Researcher: This site on rubrerythrin, from Gammaproteobacteria, sets greasy methionines, leucines and aromatic rings among many charged side chains, mostly glutamates. How does a binder cover such a helical surface without stranding those charges away from water? Our starting point is a two-helix minibinder of 63 residues.

The target: MSSDQSRIIESLVEFLAHALELEEASVEHYEELADSMEIHNNPQVAELFRRMAGFSQEHANQVRVRAEGLELPEISPWEFKWTCPGSPESSCMEEAHYLMNTAQALQIALFNEIRGRDFYLQVAETSPDVNVRWQAQEMVEEEALHVKMLEEWLQEVEVEVETPLEDLDPPNSPE

The starting binder: MSKKFIKLIDELLKQIEKYLEKIIELEKEGNSDANEELIEYYWKQVMLYLEMIIIILKKLKKQ

Co-folded model of the target and the binder:
Amino acid sequence: MSSDQSRIIESLVEFLAHALELEEASVEHYEELADSMEIHNNPQVAELFRRMAGFSQEHANQVRVRAEGLELPEISPWEFKWTCPGSPESSCMEEAHYLMNTAQALQIALFNEIRGRDFYLQVAETSPDVNVRWQAQEMVEEEALHVKMLEEWLQEVEVEVETPLEDLDPPNSPE
Amino acid sequence: MSKKFIKLIDELLKQIEKYLEKIIELEKEGNSDANEELIEYYWKQVMLYLEMIIIILKKLKKQ
């Protein structure tokens, strides 16, 4: 992967096909993460993930509207499947689901949102079609905000893990 | 930490303003089926960002 094997997306139909697969994978995986957080009694983070799925669903809906009347090429469903940090296999989501803690779920979401942002950024920087570049740039702006939201949530959770969860008021804490 | 979430809310509000401005510009162009669908999309985006702000506010209230 050191050489950029990025495919140059030259046409609107190619872009829409990739964007659709990307956004649909995000919907599926955010809903899976939200389900996991509910099982582990973390309704606040579950709600966060359900709203992130909502953003991706509306992106996919808009892609479908723009694709009406167009024949989209087939994209490998594996290209945008989510992966875990430090594990390149997409199946890690299934294996980690039962034991996943809040920080791990946020790390998975963040890693894959960055992959999505980087896809749109690459298209915005390299496509020869000015309309494709403009549309990709709009998505870069939205995905960047999603990345920032997940980063802030993850930082907050990582600070909390460094504090014992059983006693949020340390015995000798000053006021 | 909470200062960063308050700054995040400001960024979400700026995005909402951006989408509202797009809706206003599309409404000035008059009705077409394409404009109506795009206006609906931007309203859904506004609602999603508002819901996210509420989630952040709930988190801040618990701190």
């Amino acid at each position: 992967m050191s050489s950029d094997q990025s495919r140059i997306i030259e046409s609107l139909v190619e872009f829409l096909a990739h964007a659709l697969e990307l956004e649909e994978a995000s919907v599926e995986h955010y809903e899976e993460l939200a389900d996991s957080m509910e099982i582990h009694n973390n309704p606040q983070v579950a709600e966060l993930f359900r709203r992130m799925a909502g953003f991706s669903q509306e992106h996919a809906n808009q892609v479908r509207v723009r694709a009406e009347g167009l024949e989209l090429p087939e994209i490998s469903p594996w290209e945008f499947k989510w992966t875990c940090p430090g594990s390149p296999e997409s199946s890690c989501m299934e294996e980690a689901h039962y034991l996943m803690n809040t920080a791990q779920a946020l790390q998975i979401a963040l890693f894959n949102e960055i992959r999505g942002r980087d896809f749109y950024l690459q298209v915005a920087e390299t496509s020869p079609d000015v309309n494709v570049r403009w549309q990709a740039q709009e998505m870069v702006e939205e995905e960047a905000l999603h990345v920032k939201m997940l980063e802030e949530w993850l930082q907050e959770v990582e600070v909390e893990v460094e504090t014992p969860l059983e006693d949020l008021d340390p015995p000798n804490s000053p006021e | 930490m909470s200062k960063k979430f308050i700054k995040l809310i400001d960024e979400l509000l700026k995005q909402i303003e951006k989408y509202l401005e797009k809706i206003i510009e599309l409404e000035k162009e008059g009705n077409s089926d394409a404009n109506e669908e795009l206006i609906e999309y931007y309203w859904k985006q506004v609602m999603l960002y508002l819901e996210m702000i509420i989630i952040i506010l709930k988190k801040l209230k618990k701190q």

Modeller: The structures and outcomes I describe all come from computational prediction, and no binding has been measured. Each variant edits the binder and is compared with the best design so far.

Researcher: Take L38A+K58R, both in helix 2. L38 grazes target Q62, and K58 forms a salt bridge with target E47. What happens?

Modeller: Predicted affinity is about the same, so neither edit is kept. A38 has no lasting contact, while R58 preserves the bridge, which suggests that either positive side chain can serve.

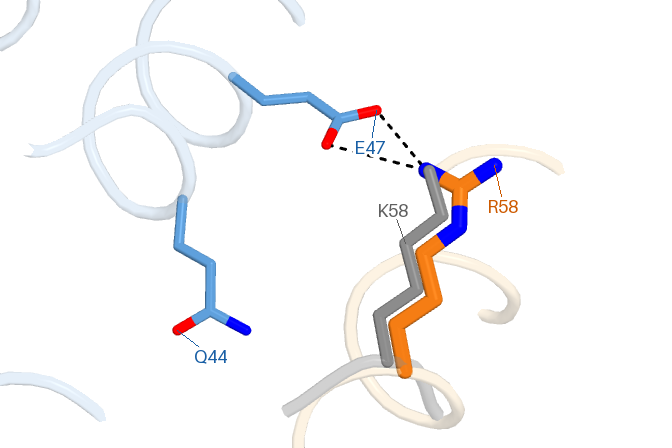
K58R beside target Q44 and E47, with the old side chain in gray, the new one in orange and target residues in blue. In every panel, a dashed line is a polar contact in that particular model; a bond that most other predictions lack is treated as absent in the text.

Researcher: And L8W+L48P? In helix 1, L8 rests against target K148 and M149. In helix 2, binder L48 covers target G54, F55 and E58.

Modeller: Predicted affinity is far lower, and the variant is dropped. It cannot be placed reliably, so its contacts are unknown. Tryptophan may crowd the interface and proline may disrupt the helix, but their effects cannot be separated.

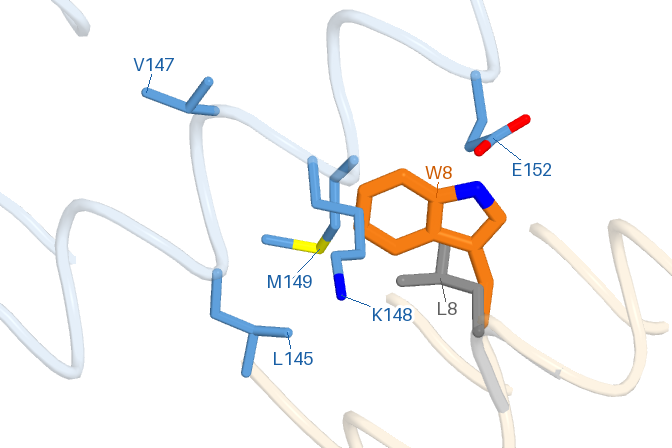
L8W laid onto the earlier design's pose, with target L145, V147, K148, M149 and E152.

Researcher: What about M1S+E37D? M1, in the opening loop, touches target E156. E37, in helix 2, meets target V65 and lies near target E68.

Modeller: This pair has higher predicted affinity and becomes the best design so far. S1 makes no steady contact, and D37 still meets V65 without the close approach to E68. The shorter acid may ease repulsion between like charges, though either edit could be responsible.

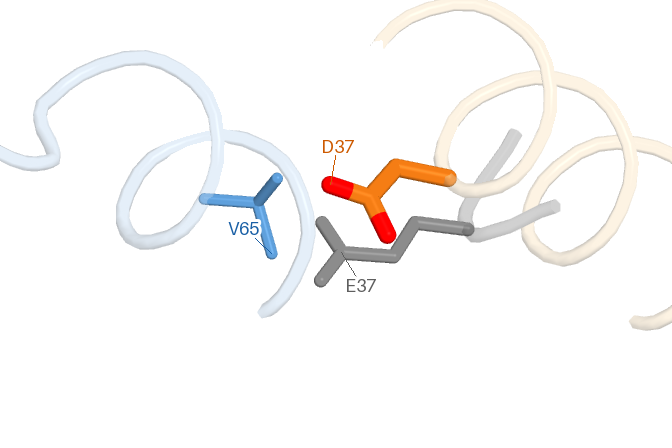
E37D next to target V65.

Researcher: Next is E11L+D37N. E11, in helix 1, lies along target K148 and pairs with its charge, while D37 touches target V65.

Modeller: There is little change in predicted affinity, and neither is adopted. L11 only brushes target L145 and K148. N37 keeps V65 and adds a hydrogen bond to target Q62. The loss and gain might cancel, or both might be minor.

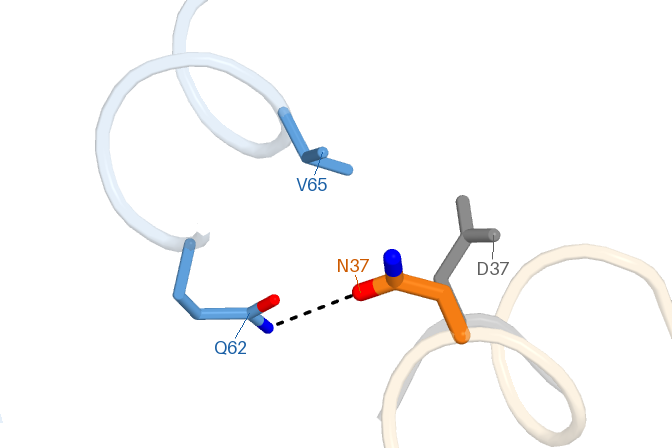
D37N with target Q62 and V65.

Researcher: How does L38E+Y49R fare? L38 skims target Q62 and R66, and Y49, in helix 2, sits against target F55, E142 and L145.

Modeller: Predicted affinity is lower, so both are discarded. E38 finds no steady partner. R49 keeps F55 and bridges to E142 but leaves L145, and binder E11, Q15 and Y19 lose packing too. Perhaps a charge pair cannot replace the ring's broad surface, although L38E may contribute.

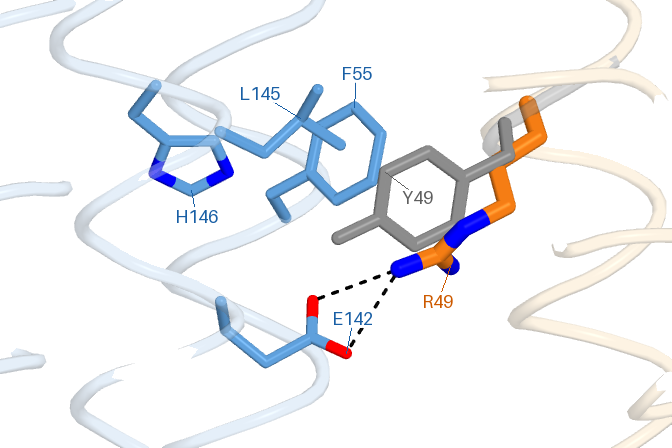
Y49R among target F55, E142, L145 and H146.

Researcher: Consider Q45L, in helix 2. The glutamine lightly touches target F55, E58, H59 and E142.

Modeller: Predicted affinity is higher, and Q45L joins M1S+E37D in the best design so far. Leucine touches the same residues just as lightly, so contacts do not explain the gain. It may stabilize the helix, or cost less than an amide to withdraw from water.

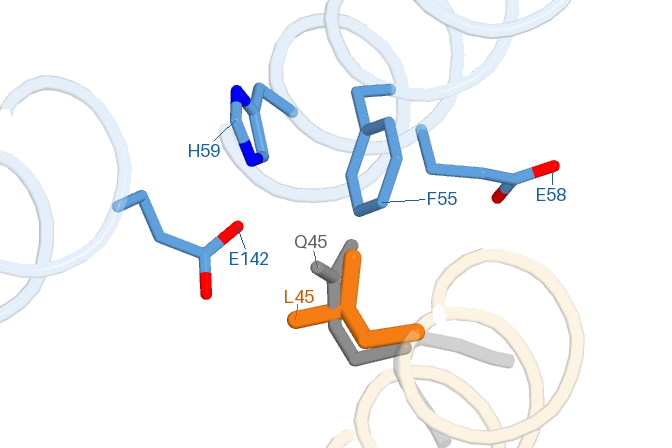
Q45L among target F55, E58, H59 and E142.

Researcher: What of L8G+L48I? These binder leucines lie against target K148 and M149, and target G54, F55 and E58, respectively.

Modeller: The pair is rejected, with much lower predicted affinity. No trustworthy arrangement of the complex emerges. Glycine removes a side chain and loosens helices, while isoleucine branches close to the backbone, so either could spoil the fit.

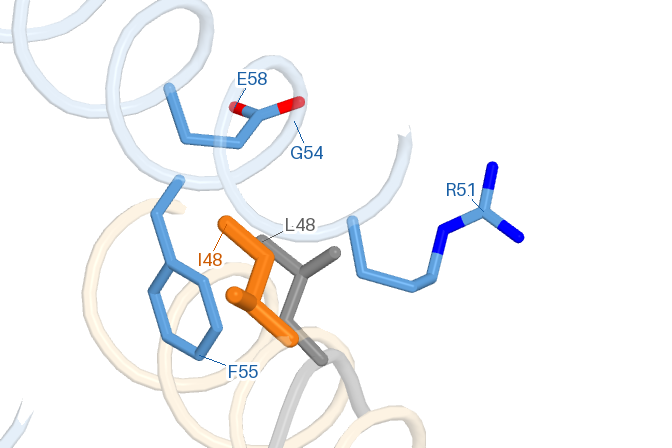
L48I laid onto the earlier design's pose, with target R51, G54, F55 and E58.

Researcher: E51D shortens a helix 2 acid that leans on target R51 and forms a salt bridge with it. Does that matter?

Modeller: Predicted affinity hardly moves, and E51 stays. D51 still touches R51 without the bridge, and the backbone of binder S1 gains a hydrogen bond to target E156. That bridge appears dispensable.

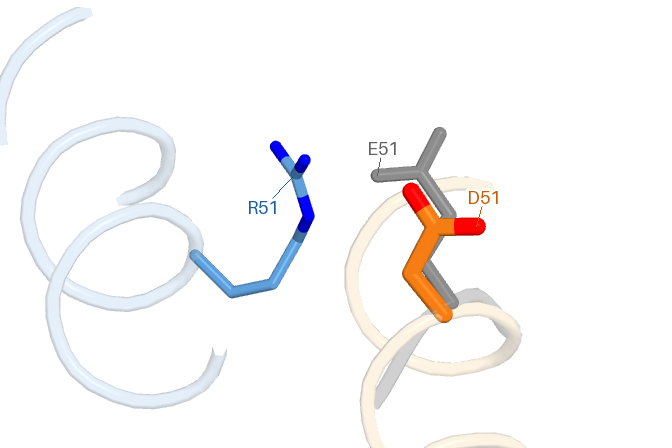
E51D beside target R51.

Researcher: And L38D+K59H? L38 is in glancing contact with target Q62 and R66. K59, late in helix 2, lies against target Q44, W153 and E156.

Modeller: The variant comes out level in predicted affinity and is not kept. D38 gains a hydrogen bond to Q62 and a salt bridge to R66. H59 retains the lysine's neighbours and hydrogen-bonds to Q44. Such polar bonds may only repay the cost of displacing water.

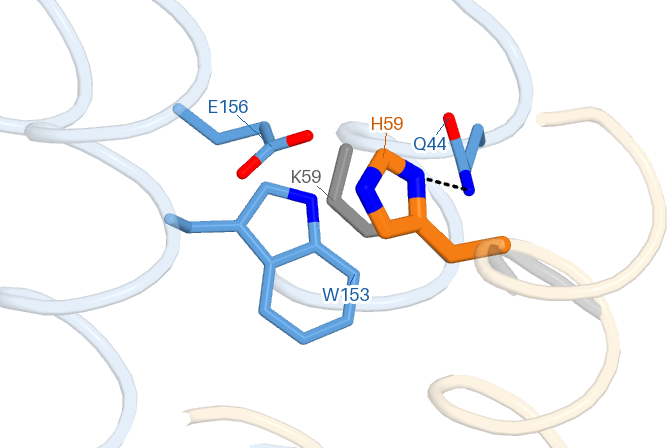
K59H with target Q44, W153 and E156.

Researcher: What does K59H do alone, starting from those same lysine contacts?

Modeller: Again predicted affinity is essentially unchanged, so lysine remains. Histidine keeps the packing and hydrogen-bonds to target Q44 and E156, while binder K58 loses its bridge to target E47. Either residue seems able to cover target W153.

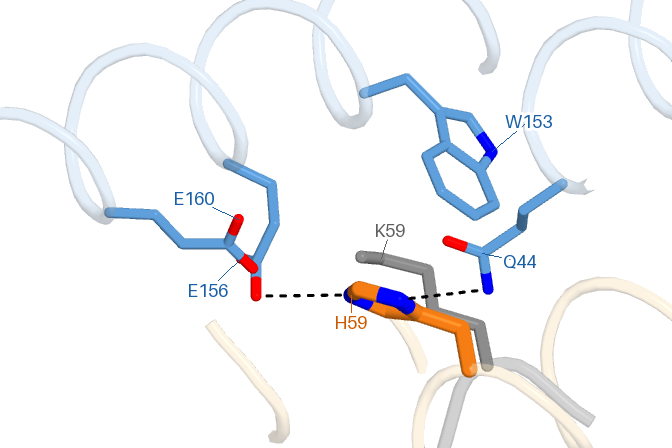
K59H with target Q44, W153, E156 and E160.

Researcher: How about N31P? This asparagine, in the loop between the binder's helices, has no stable contact with the target.

Modeller: It makes no appreciable difference to predicted affinity and is left out. Proline also has no steady partner, and the loop presumably tolerates its rigid backbone.

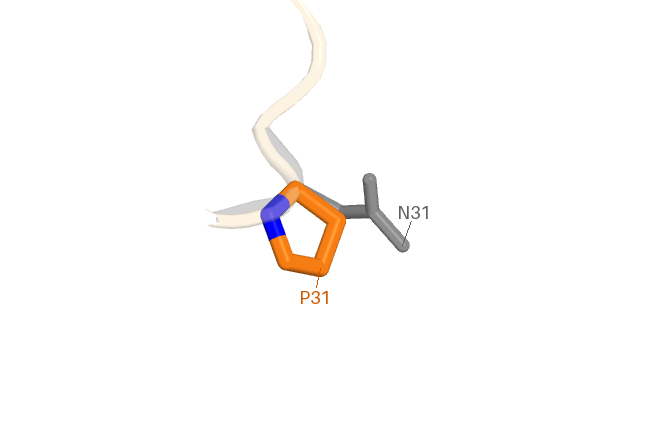
N31P, with no target residue near enough to draw.

Researcher: And E11L by itself, replacing the glutamate paired with target K148?

Modeller: Predicted affinity holds steady, and E11 is retained. Leucine just grazes target L145 and K148, and the binder's S1 backbone bonds to target E156. Together with E11L+D37N, this suggests that the salt bridge adds little.

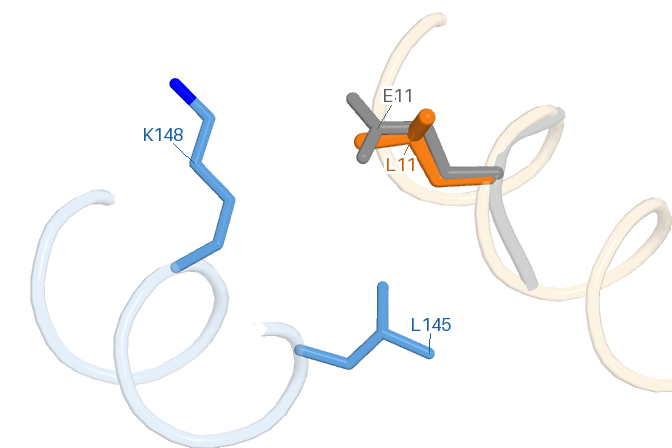
E11L near target L145 and K148.

Researcher: Now take Y49R alone. The tyrosine contacts target F55, E142 and L145, and hydrogen-bonds to E142.

Modeller: Here predicted affinity is far lower, so tyrosine stays. Arginine forms a salt bridge with E142 but loses the ring's packing. Binder E51 and M52 pick up contacts, yet binder L12 and Q15 lose theirs with target M149 and L145, and binder Y19 loses its hydrogen bond to E142. The ring probably helps seat both helices, which also fits the result of L38E+Y49R.

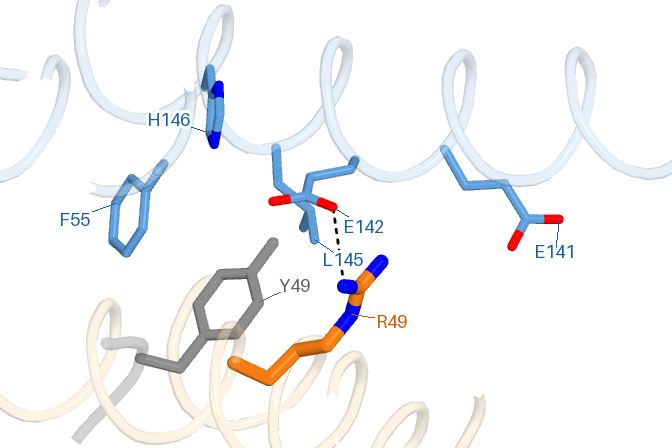
Y49R among target F55, E141, E142, L145 and H146.

Researcher: What follows from L8I, where leucine meets target K148 and M149?

Modeller: The two have similar predicted affinity, and the edit is passed over. I8 keeps M149 and trades K148 for target E152. Nearby contacts shift, with binder I56 moving from target W153 to M149. The position seems to accept a hydrophobic side chain of equal size.

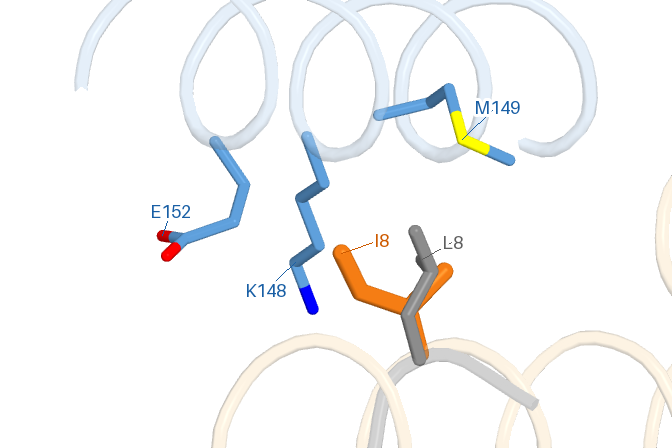
L8I with target K148, M149 and E152.

Researcher: Suppose the edits are combined as L8I+K59H, changing both that leucine and the lysine beside target Q44, W153 and E156.

Modeller: Predicted affinity stays about where it is, and the best design so far stands. I8 now rests only on target E152. H59 lies against Q44 and W153 and hydrogen-bonds to Q44 and E156. These individually tolerated edits appear to rearrange contacts without reinforcing each other.

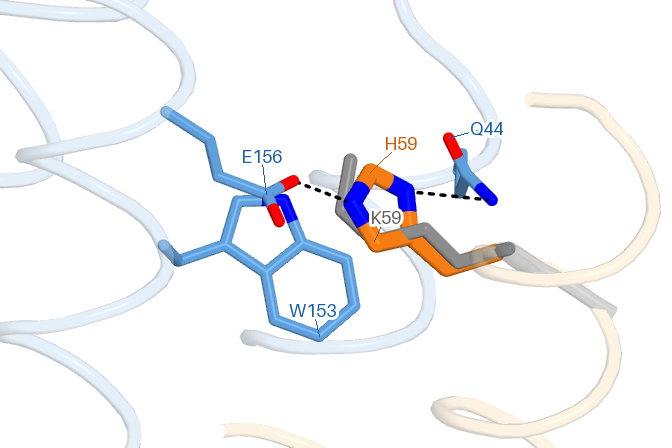
K59H beside target Q44, W153 and E156.

Researcher: What about M52L in helix 2? Binder M52 reaches the target's L48, R51, M52 and M149.

Modeller: No real shift in predicted affinity results, so methionine is kept. Leucine holds M149, gives up the others and meets target F55. This greasy patch may allow more than one way of packing.

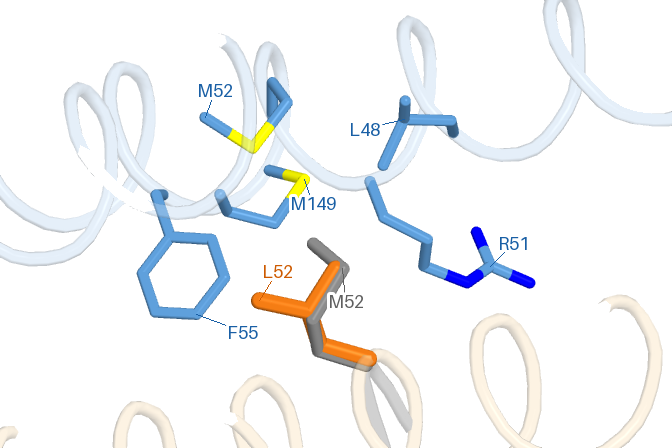
Binder M52L among target L48, R51, M52, F55 and M149.

Researcher: And K22F+K59H? K22, in helix 1, forms a salt bridge with target E138, and K59 adjoins target Q44, W153 and E156.

Modeller: Predicted affinity is comparable, and neither is carried forward. F22 scarcely reaches E138. H59 keeps Q44 and W153, with a hydrogen bond to Q44, and binder K58 loses its bridge to target E47. These outlying charge pairs probably contribute little.

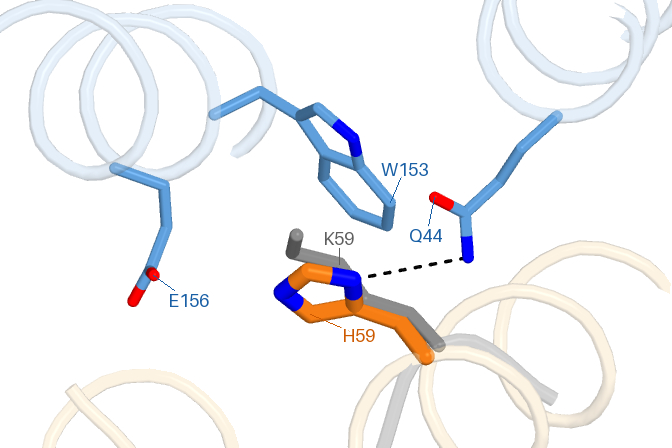
K59H near target Q44, W153 and E156.

Researcher: How does F5Y+L48V do? F5, in helix 1, lies against target E152, W153 and E156, while binder L48 spans target G54, F55 and E58.

Modeller: Predicted affinity is much lower, and the pair is set aside. Y5 loses E152, and V48 reaches only F55. Binder Y49 gains a hydrogen bond to target H146 but loses packing against target E142. Valine may be too short to fill the space over the glycine, though the added hydroxyl at position 5 could also be costly.

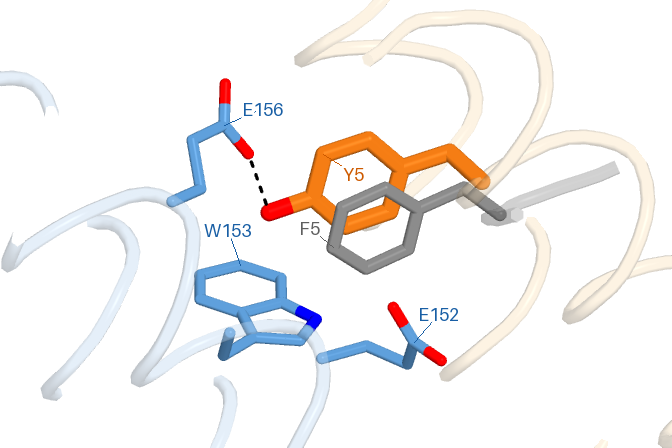
F5Y with target E152, W153 and E156.

Researcher: Which design is best overall?

Modeller: It carries M1S+E37D+Q45L, with higher predicted affinity than the start and a confidently modelled interface.

Its sequence: SSKKFIKLIDELLKQIEKYLEKIIELEKEGNSDANEDLIEYYWKLVMLYLEMIIIILKKLKKQ

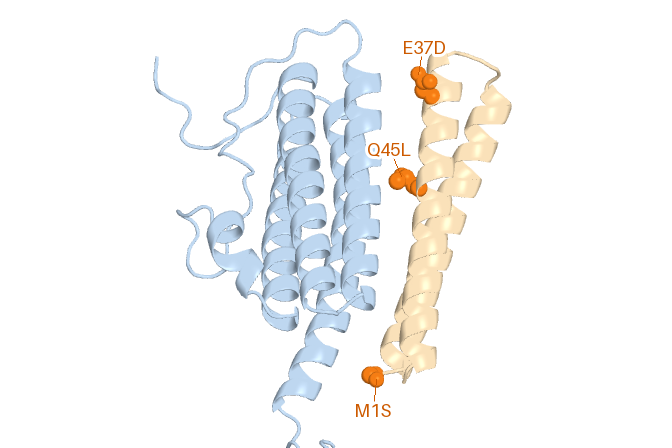
The whole final complex, with the target in pale blue, the binder in pale orange and the side chains changed by M1S+E37D+Q45L as orange spheres.

Researcher: So what does this target want from a binder?

Modeller: The predictions favor a closely fitted hydrophobic centre built from both helices. Binder F5, L8 and L12 cover the stretch holding target L145, M149 and W153. Binder L48 and Y49 meet target F55, with binder M52, I55 and I56 extending the patch. The clearest case is for tyrosine at 49, which offers both a ring for packing and a hydrogen bond to target E142. Leucine is favored over glutamine at 45, and similarly sized hydrophobic residues are tolerated at 8 and 52. Serine at 1 and aspartate at 37 are favored as a pair.

Around that centre, the predictions are permissive. Adding or removing polar bonds at binder positions 11, 22, 38, 51 and 59 generally leaves predicted affinity about the same.

They disfavor exchanging the ring at 49 for arginine, even with a salt bridge on offer. They also support keeping leucine at 48, since every variant that replaces it has far lower predicted affinity. Each of those also carries L8W, L8G or F5Y, however, so the blame is unresolved. The cautious choice is leucine at 48, phenylalanine at 5 and a medium-sized hydrophobic side chain at 8.